Interviewer: The target is a bacterial Cupin type-2 domain-containing protein, with this sequence: MVNDPRIKIERWGSGSNEPLSEAALVKLLERQGYRCTRYTYPAGTYFPEHSHDVDKVDAVLKGRFKISLYGESVILMAGDYIYIPAKTTHSAEVIGNESVVSIDAVK

The starting nanobody, numbered sequentially like the target, is: EVQLVESGGGLVQAGGSLRLSCAASGRIDSIVIMGWFRQAPGKERTFVARINWDDDNTYYADSVKGRFTISRDNAKNTVYLQMNSLKPEDTAIYYCAAQYMLSVYNPYYYWGQGTQVTVSS

Here is the predicted structure of the unmutated complex.
């Protein structure tokens, strides 16, 4: 459960029966005006606190990706994506035993 | 660059303990995490434990939780893996790893040479 109203998380399939796929998720985000890049992060990977000058989305295709922002943490799994506005300080880490496959979307 | 040297592996009976060490030298101020991975015969290398360089928080694979403890010394240039209640399934080559960031999105790992841990029943 997320307490801060600034945290906006969406989940694949909330209005569609289309199966999750990289192509489908990228297409959804590109329709919103984002440019997408695929990354794979090994288990144990940690991203210290940082921010970006652009709006971005972190979308997960595989694994468990913990994102921390606004003093809270959320765990994204396959089909989850989070909107991170420009200049928002956040950190991230791969949890669990699997690699994370993530789509990084920026405007 | 960083150089990683593991030590402390060996043969131990099930239920026993070992302590692995990993000495880091070079550009240690740029390390994001240090940790341990292991590779059992015929298997892929898998995550064991890590310690975050900025806040010393730790994270463990489920298979070792409660049995293994990762820590680092006061100088923060050596990490340890205390392995208790060892099982034959823990038999593997244990690799020390250091994570760096090439860019905000590009983590990079340096690896040690590995140290063999063998647990006999």
């Amino acid at each position: 459960m997320v307490n801060d109203p600034r945290i906006k998380i969406e989940r694949w399939g909330s209005g569609s029966n289309e199966p999750l796929s990289e192509a489908a998720l990228v297409k959804l985000l590109e329709r919103q005006g984002y440019r997408c890049t695929r990354y794979t992060y090994p288990a144990g990977t940690y991203f210290p606190e940082h921010s970006h000058d652009v709006d971005k989305v972190d979308a997960v295709l595989k694994g468990r990706f913990k994102i921390s922002l606004y003093g809270e943490s959320v765990i994204l799994m396959a089909g989850d994506y989070i909107y991170i506005p420009a200049k928002t300080t956040h950190s991230a880490e791969v949890i669990g035993n699997e690699s994370v496959v993530s789509i990084d979307a920026v405007k | 660059e960083v150089q990683l040297v593991e030590s402390g592996g060996g043969l131990v009976q099930a239920g026993g303990s070992l302590r692995l060490s990993c000495a880091a030298s070079g550009r240690i101020d740029s390390i994001v995490i240090m940790g341990w991975f292991r590779q059992a015969p015929g298997k892929e290398r898998t995550f064991v434990a890590r310690i975050n360089w900025d806040d010393d928080n730790t994270y463990y694979a489920d298979s070792v939780k409660g049995r293994f403890t990762i820590s680092r010394d006061n100088a923060k240039n050596t990490v340890y893996l205390q392995m208790n209640s060892l099982k034959p399934e823990d038999t593997a080559i244990y690799y020390c790893a250091a994570q760096y960031m090439l860019s905000v999105y590009n983590p990079y790992y340096y690896w040690g040479q590995g140290t063999q841990v063998t647990v006999s029943s």

All structures and binding effects here come from computation rather than measurement.

How does a mutant with the binder changes Y105S and Y109R fare?

Designer: It ranks far lower than the start, with no reliable binding pose. In the starting CDR3, Y105 touches target Y39, H52 and D104 and hydrogen-bonds to H52 and Y41, while Y109 meets target P42 and T45. Removing both rings probably costs too much contact.

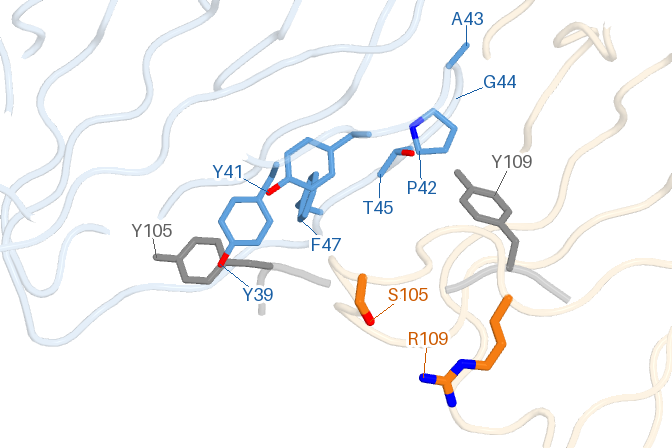
Y105S and Y109R overlaid on the starting pose near target Y41, P42 and T45, with old side chains gray, new ones orange and target residues blue. Only one of the repeated predictions is pictured each time, with dashes for its possible hydrogen bonds; some don't hold up in repeat predictions, and the text doesn't count them.

Interviewer: What about Y59I with M101F?

Designer: That pair is far inferior by the score, and its placement is uncertain. Y59, in CDR2, lies against target I95 and hydrogen-bonds to the G96 backbone, while M101, in CDR3, touches target F47. Branching at 59 or a rigid ring at 101 may fit poorly.

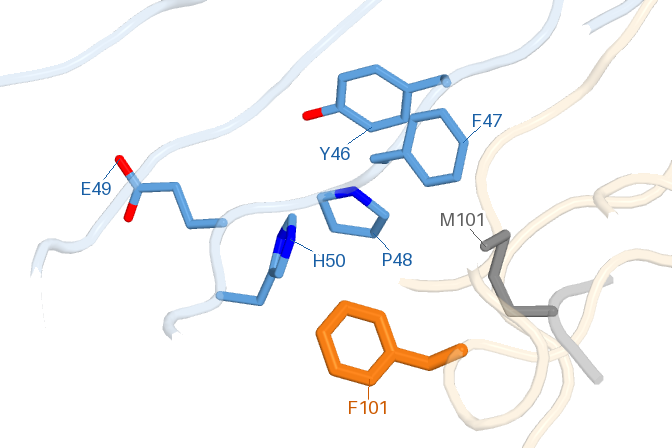
M101F beside target Y46, F47 and P48.

Interviewer: And Y59F with Y109W?

Designer: It underperforms in silico, without a dependable pose. Both positions stay aromatic but lose the hydroxyls that can bond to target G96 and T45. Tryptophan also adds bulk beside target P42, so the cause is unclear.

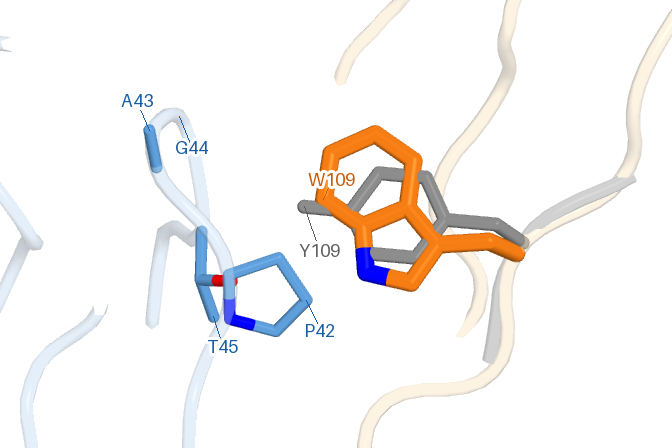
Y109W near target P42, G44 and T45.

Interviewer: Suppose Y59D comes with V104F?

Designer: The mutant ranks lower, and the model cannot place it with confidence. Aspartate would bring charge to the nonpolar target I95, and phenylalanine might crowd target H50 and H52, which V104 touches from CDR3.

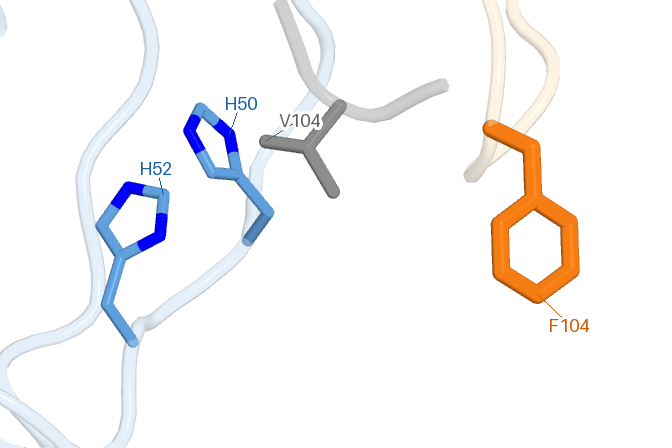
V104F overlaid on the starting pose beside target H50 and H52.

Interviewer: How do V104H and P107Y do?

Designer: They underperform badly in silico, leaving no trustworthy pose. Binder P107 nestles among target Y41, T45 and F47, where tyrosine may be too large, and histidine adds bulk at 104 as well.

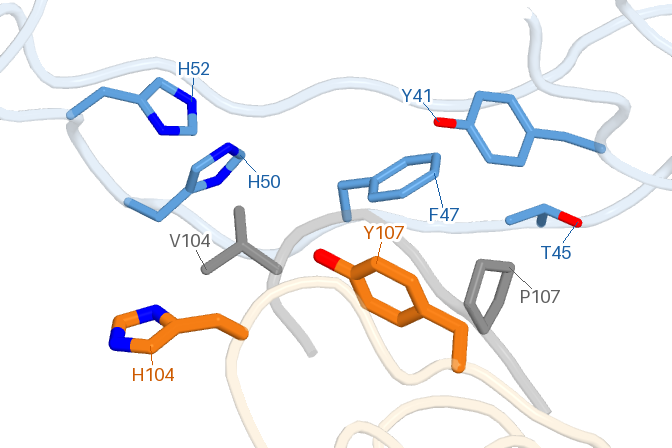
P107Y and V104H overlaid on the starting pose near target Y41, F47, H50 and H52.

Interviewer: What happens with V104P and Y105R?

Designer: This mutant is superior by the score and becomes the current lead. P104 only grazes the target histidines that valine touched. R105 loses tyrosine's hydrogen bond to target H52, but keeps contact with Y39 and H52 and the backbone bond to Y41. It also forms a salt bridge with target D58, which plausibly offsets the nearby positive charge of K56. Proline may help by stiffening the loop.

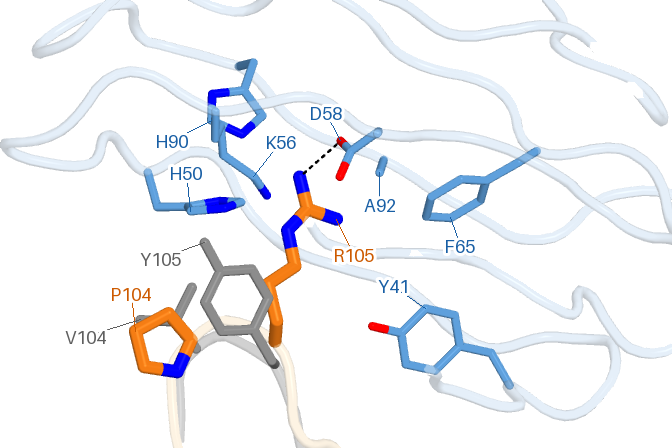
Y105R and V104P near target Y41, H50, K56 and D58.

Interviewer: From there, what do M101L and R105F do?

Designer: Together they rank lower than the current lead. L101 touches target F47 just as methionine does. F105 reaches target Y39, H52 and D104, but the salt bridge and the backbone bond to Y41 disappear, making 105 the likelier cause.

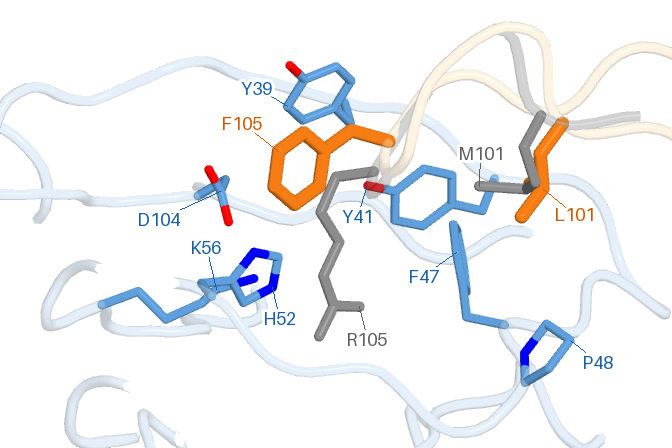
R105F and M101L near target Y39, F47, H52 and D104.

Interviewer: What of I28T, Y100K, S103G and Y109F together?

Designer: The set outperforms the current lead in silico and replaces it. Positions 28, 100 and 103 make no lasting target contact before or after. F109 gives up the hydrogen bond to target T45 but rests against both T45 and P42. Elsewhere, binder R50 moves its backbone bond from target G44 to V94, binder V32 leaves target Y46, and R105 loses its bond to target Y41. These contacts don't readily explain the gain.

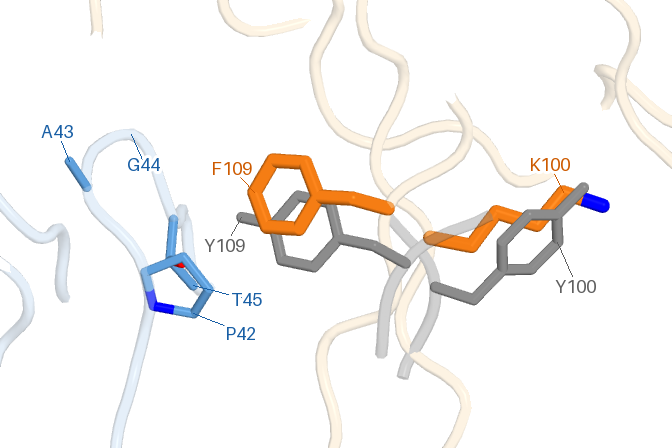
Y109F and Y100K, with target P42, G44 and T45.

Interviewer: And R105Y with F109H?

Designer: It is far inferior by the score, with no convincing pose. In the current lead, R105 now pairs with target D104, a salt bridge tyrosine cannot make. Histidine also offers target P42 a more polar ring. The start has Y105 and still docks, so either 109 or the altered surroundings may matter.

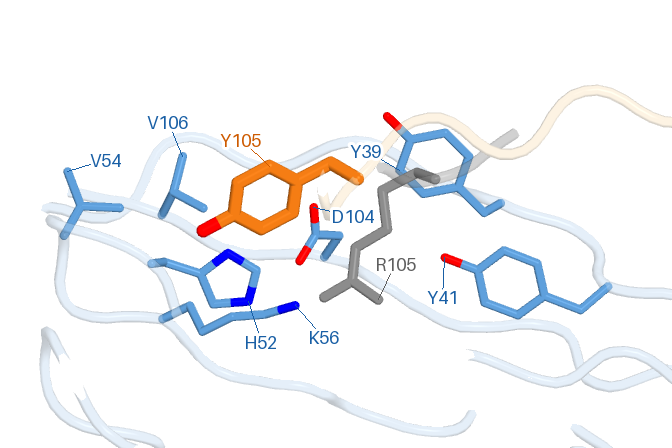
R105Y near target Y39, K56 and D104.

Interviewer: Take R50L, Y59L, P104R and R105K. Where does that mutant land?

Designer: It ranks far lower, and no pose is reliable. Leucine at 50, in CDR2, cannot keep arginine's salt bridge to target E93, and it is shorter than arginine. L59 cannot bond to target G96. R104 adds positive charge to a loop already near target K56, and K105 has fewer ways to hydrogen-bond than arginine. Any of these could contribute.

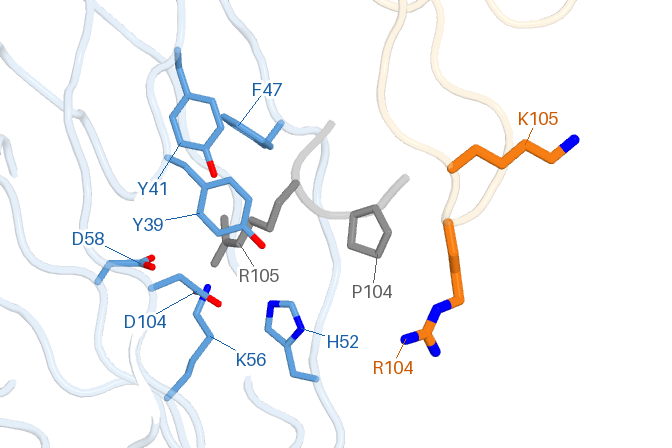
R105K and P104R overlaid on the current lead's pose near target F47, K56 and D104.

Interviewer: What about S30G with Q99N?

Designer: This pair underperforms heavily in silico, and its binding mode is unresolved. S30, in CDR1, has no stable target contact, whereas Q99, in CDR3, touches target T45 and hydrogen-bonds to the Y46 backbone. Asparagine is one carbon shorter and may not reach.

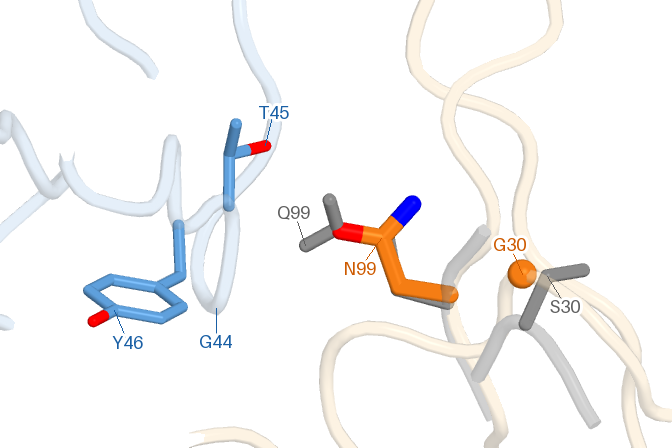
Q99N and S30G, with target G44, T45 and Y46.

Interviewer: How about V32H, D55Y, Y59W and P107G?

Designer: The mutant is far inferior by the score and lacks a credible pose. Larger rings replace V32 by target P48, D55 at the edge of target Y46, and Y59 by target I95. Glycine also removes the proline ring lying against target Y41, T45 and F47. Crowding and a looser CDR3 are both possible.

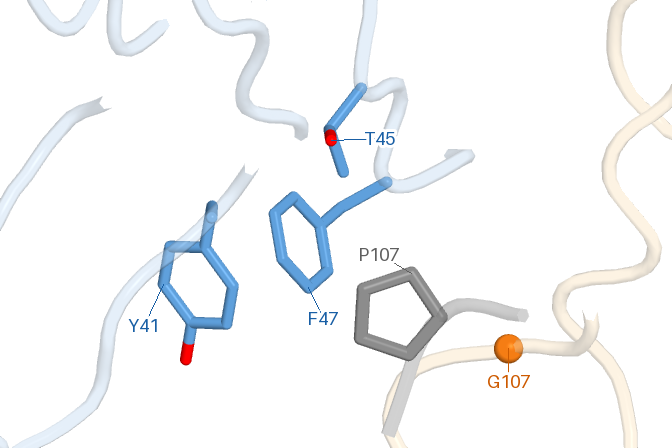
P107G overlaid on the current lead's pose among target Y41, T45 and F47.

Interviewer: And Y59L with M101L?

Designer: That ranks higher and becomes the current lead. L59 keeps contact with target I95 without the G96 bond, L101 stays against target F47, and binder R50 shifts its backbone bond from target V94 back to G44. Leucine plausibly suits both nonpolar partners. Each change appears earlier in a lower-ranking mutant, which suggests the accompanying changes were at fault there.

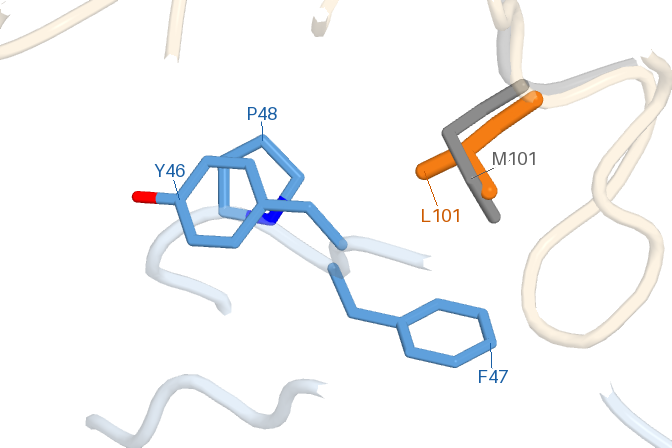
M101L beside target Y46, F47 and P48.

Interviewer: What comes of Q99W and P107I?

Designer: They rank far lower, with no settled pose. Tryptophan replaces the amide that bonds to the target Y46 backbone, and isoleucine removes proline's constraint beside target Y41 and F47. Both spots may be too tight for more bulk.

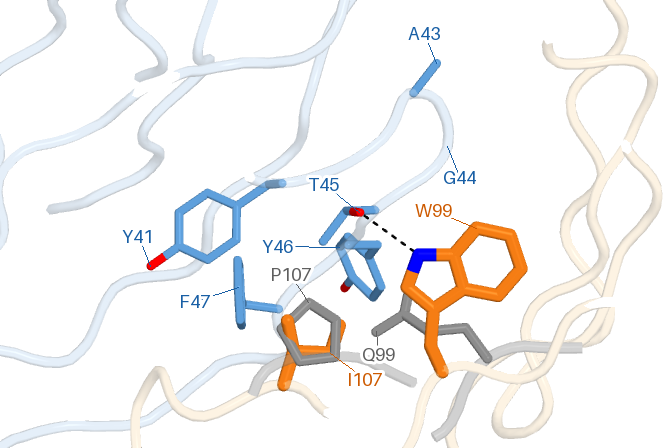
P107I and Q99W near target Y41, T45, Y46 and F47.

Interviewer: How do I33A and D55N compare?

Designer: They are superior by the score, giving a new current lead. A33, in CDR1, still touches target Y46, and N55 skims it as aspartate does. Binder R50 and Q99 lose some contact with target G44 and T45, respectively. A smaller neighbor or less negative charge might suit Y46, but the contacts show no clear reason.

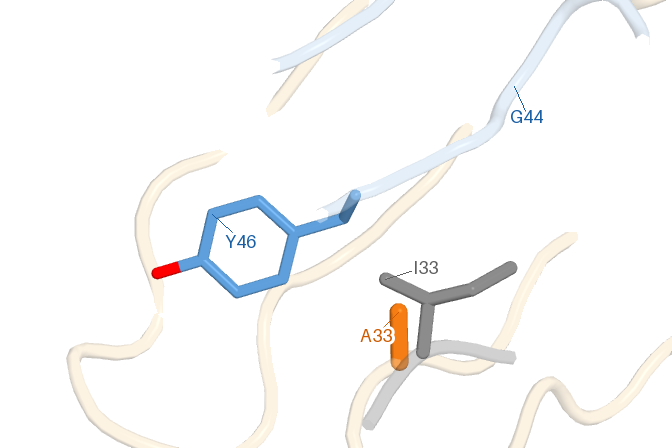
I33A beside target G44 and Y46.

Interviewer: What about S30G with L59Y?

Designer: It ranks about level, so the current lead stays. Y59 regains the bond to target G96, binder R50 loses one to the target T45 backbone, and G30 stays off the target. Glycine seems tolerable here, pointing to Q99N as the earlier problem.

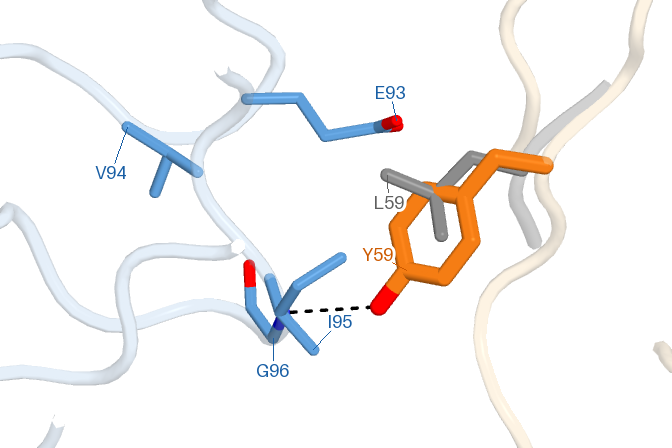
L59Y near target I95 and G96.

Interviewer: And L59Y with K100R?

Designer: The score is essentially unchanged, and neither change is kept. Y59 again bonds to target G96 while R50 loses its T45 bond, and R100 makes no lasting contact. Binder V32 and Q99 regain contact with target Y46 and T45, respectively. Leucine and tyrosine look comparable at 59.

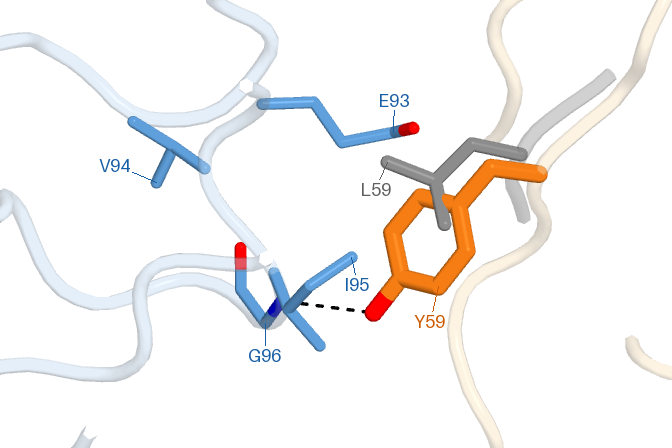
L59Y beside target V94, I95 and G96.

Interviewer: What do V32I and D54Y give?

Designer: The mutant underperforms by a wide margin in silico. I32 adds contact with target Y46 to that with P48. However, D54, in CDR2, touches and hydrogen-bonds to Y46, whereas Y54 has no stable target contact, and binder A33 loses Y46 too. The weakened hold on that tyrosine is the likely cost.

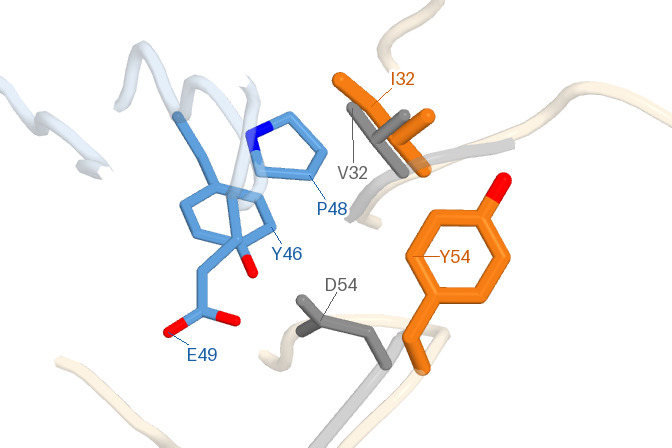
V32I and D54Y near target Y46, P48 and E49.

Interviewer: And N52F with P107L?

Designer: It is far inferior by the score, with no dependable pose. N52, in CDR2, sits against target Y46, where phenylalanine may clash. Leucine may also fit poorly among target Y41, T45 and F47. Every mutant replacing P107 ranks far lower, though each carries other changes.

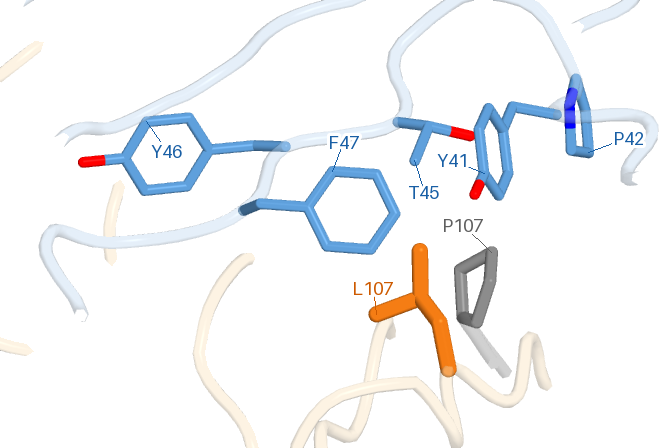
P107L near target Y41, T45 and F47.

Interviewer: Which design comes out best overall?

Designer: The one carrying I28T, I33A, D55N, Y59L, Y100K, M101L, S103G, V104P, Y105R and Y109F. It ranks far higher than the start, and its predicted interface is confident. Its sequence is: EVQLVESGGGLVQAGGSLRLSCAASGRTDSIVAMGWFRQAPGKERTFVARINWDNDNTLYADSVKGRFTISRDNAKNTVYLQMNSLKPEDTAIYYCAAQKLLGPRNPYFYWGQGTQVTVSS

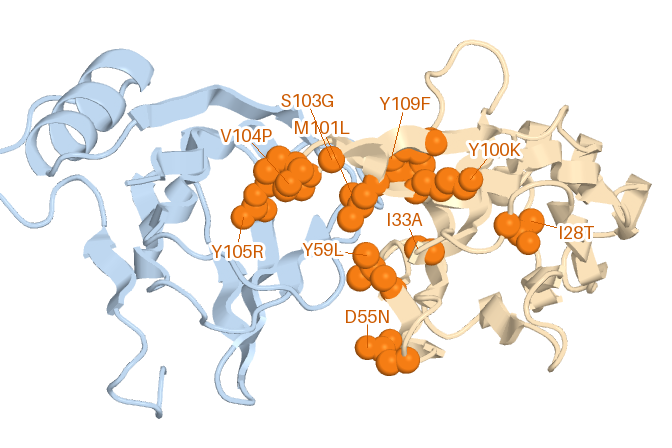
The whole final complex, with the target pale blue, the binder pale orange and side chains that differ from the start as orange spheres.

Interviewer: What does this target want from a binder?

Designer: The predictions favor a close fit along the target stretch from Y41 to P48. Binder V32, A33, N52 and D54 gather around Y46 and P48, with D54 bonding to Y46 and Q99 to its backbone. Nonpolar side chains cover the rest: leucine at 101 against F47, proline at 107 among Y41, T45 and F47, and phenylalanine at 109 against P42.

They also favor two arginines, binder R50 pairing with target E93 and R105 with target D104, alongside proline at 104. Leucine or tyrosine at 59 covers target I95, and the framework adds contacts with target A43, G44 and N97.

They disfavor large rings at 52, 54 and 104, replacing Q99 or P107, and giving up either arginine in the current lead. Since every mutant combines changes, these preferences for individual positions remain inferences.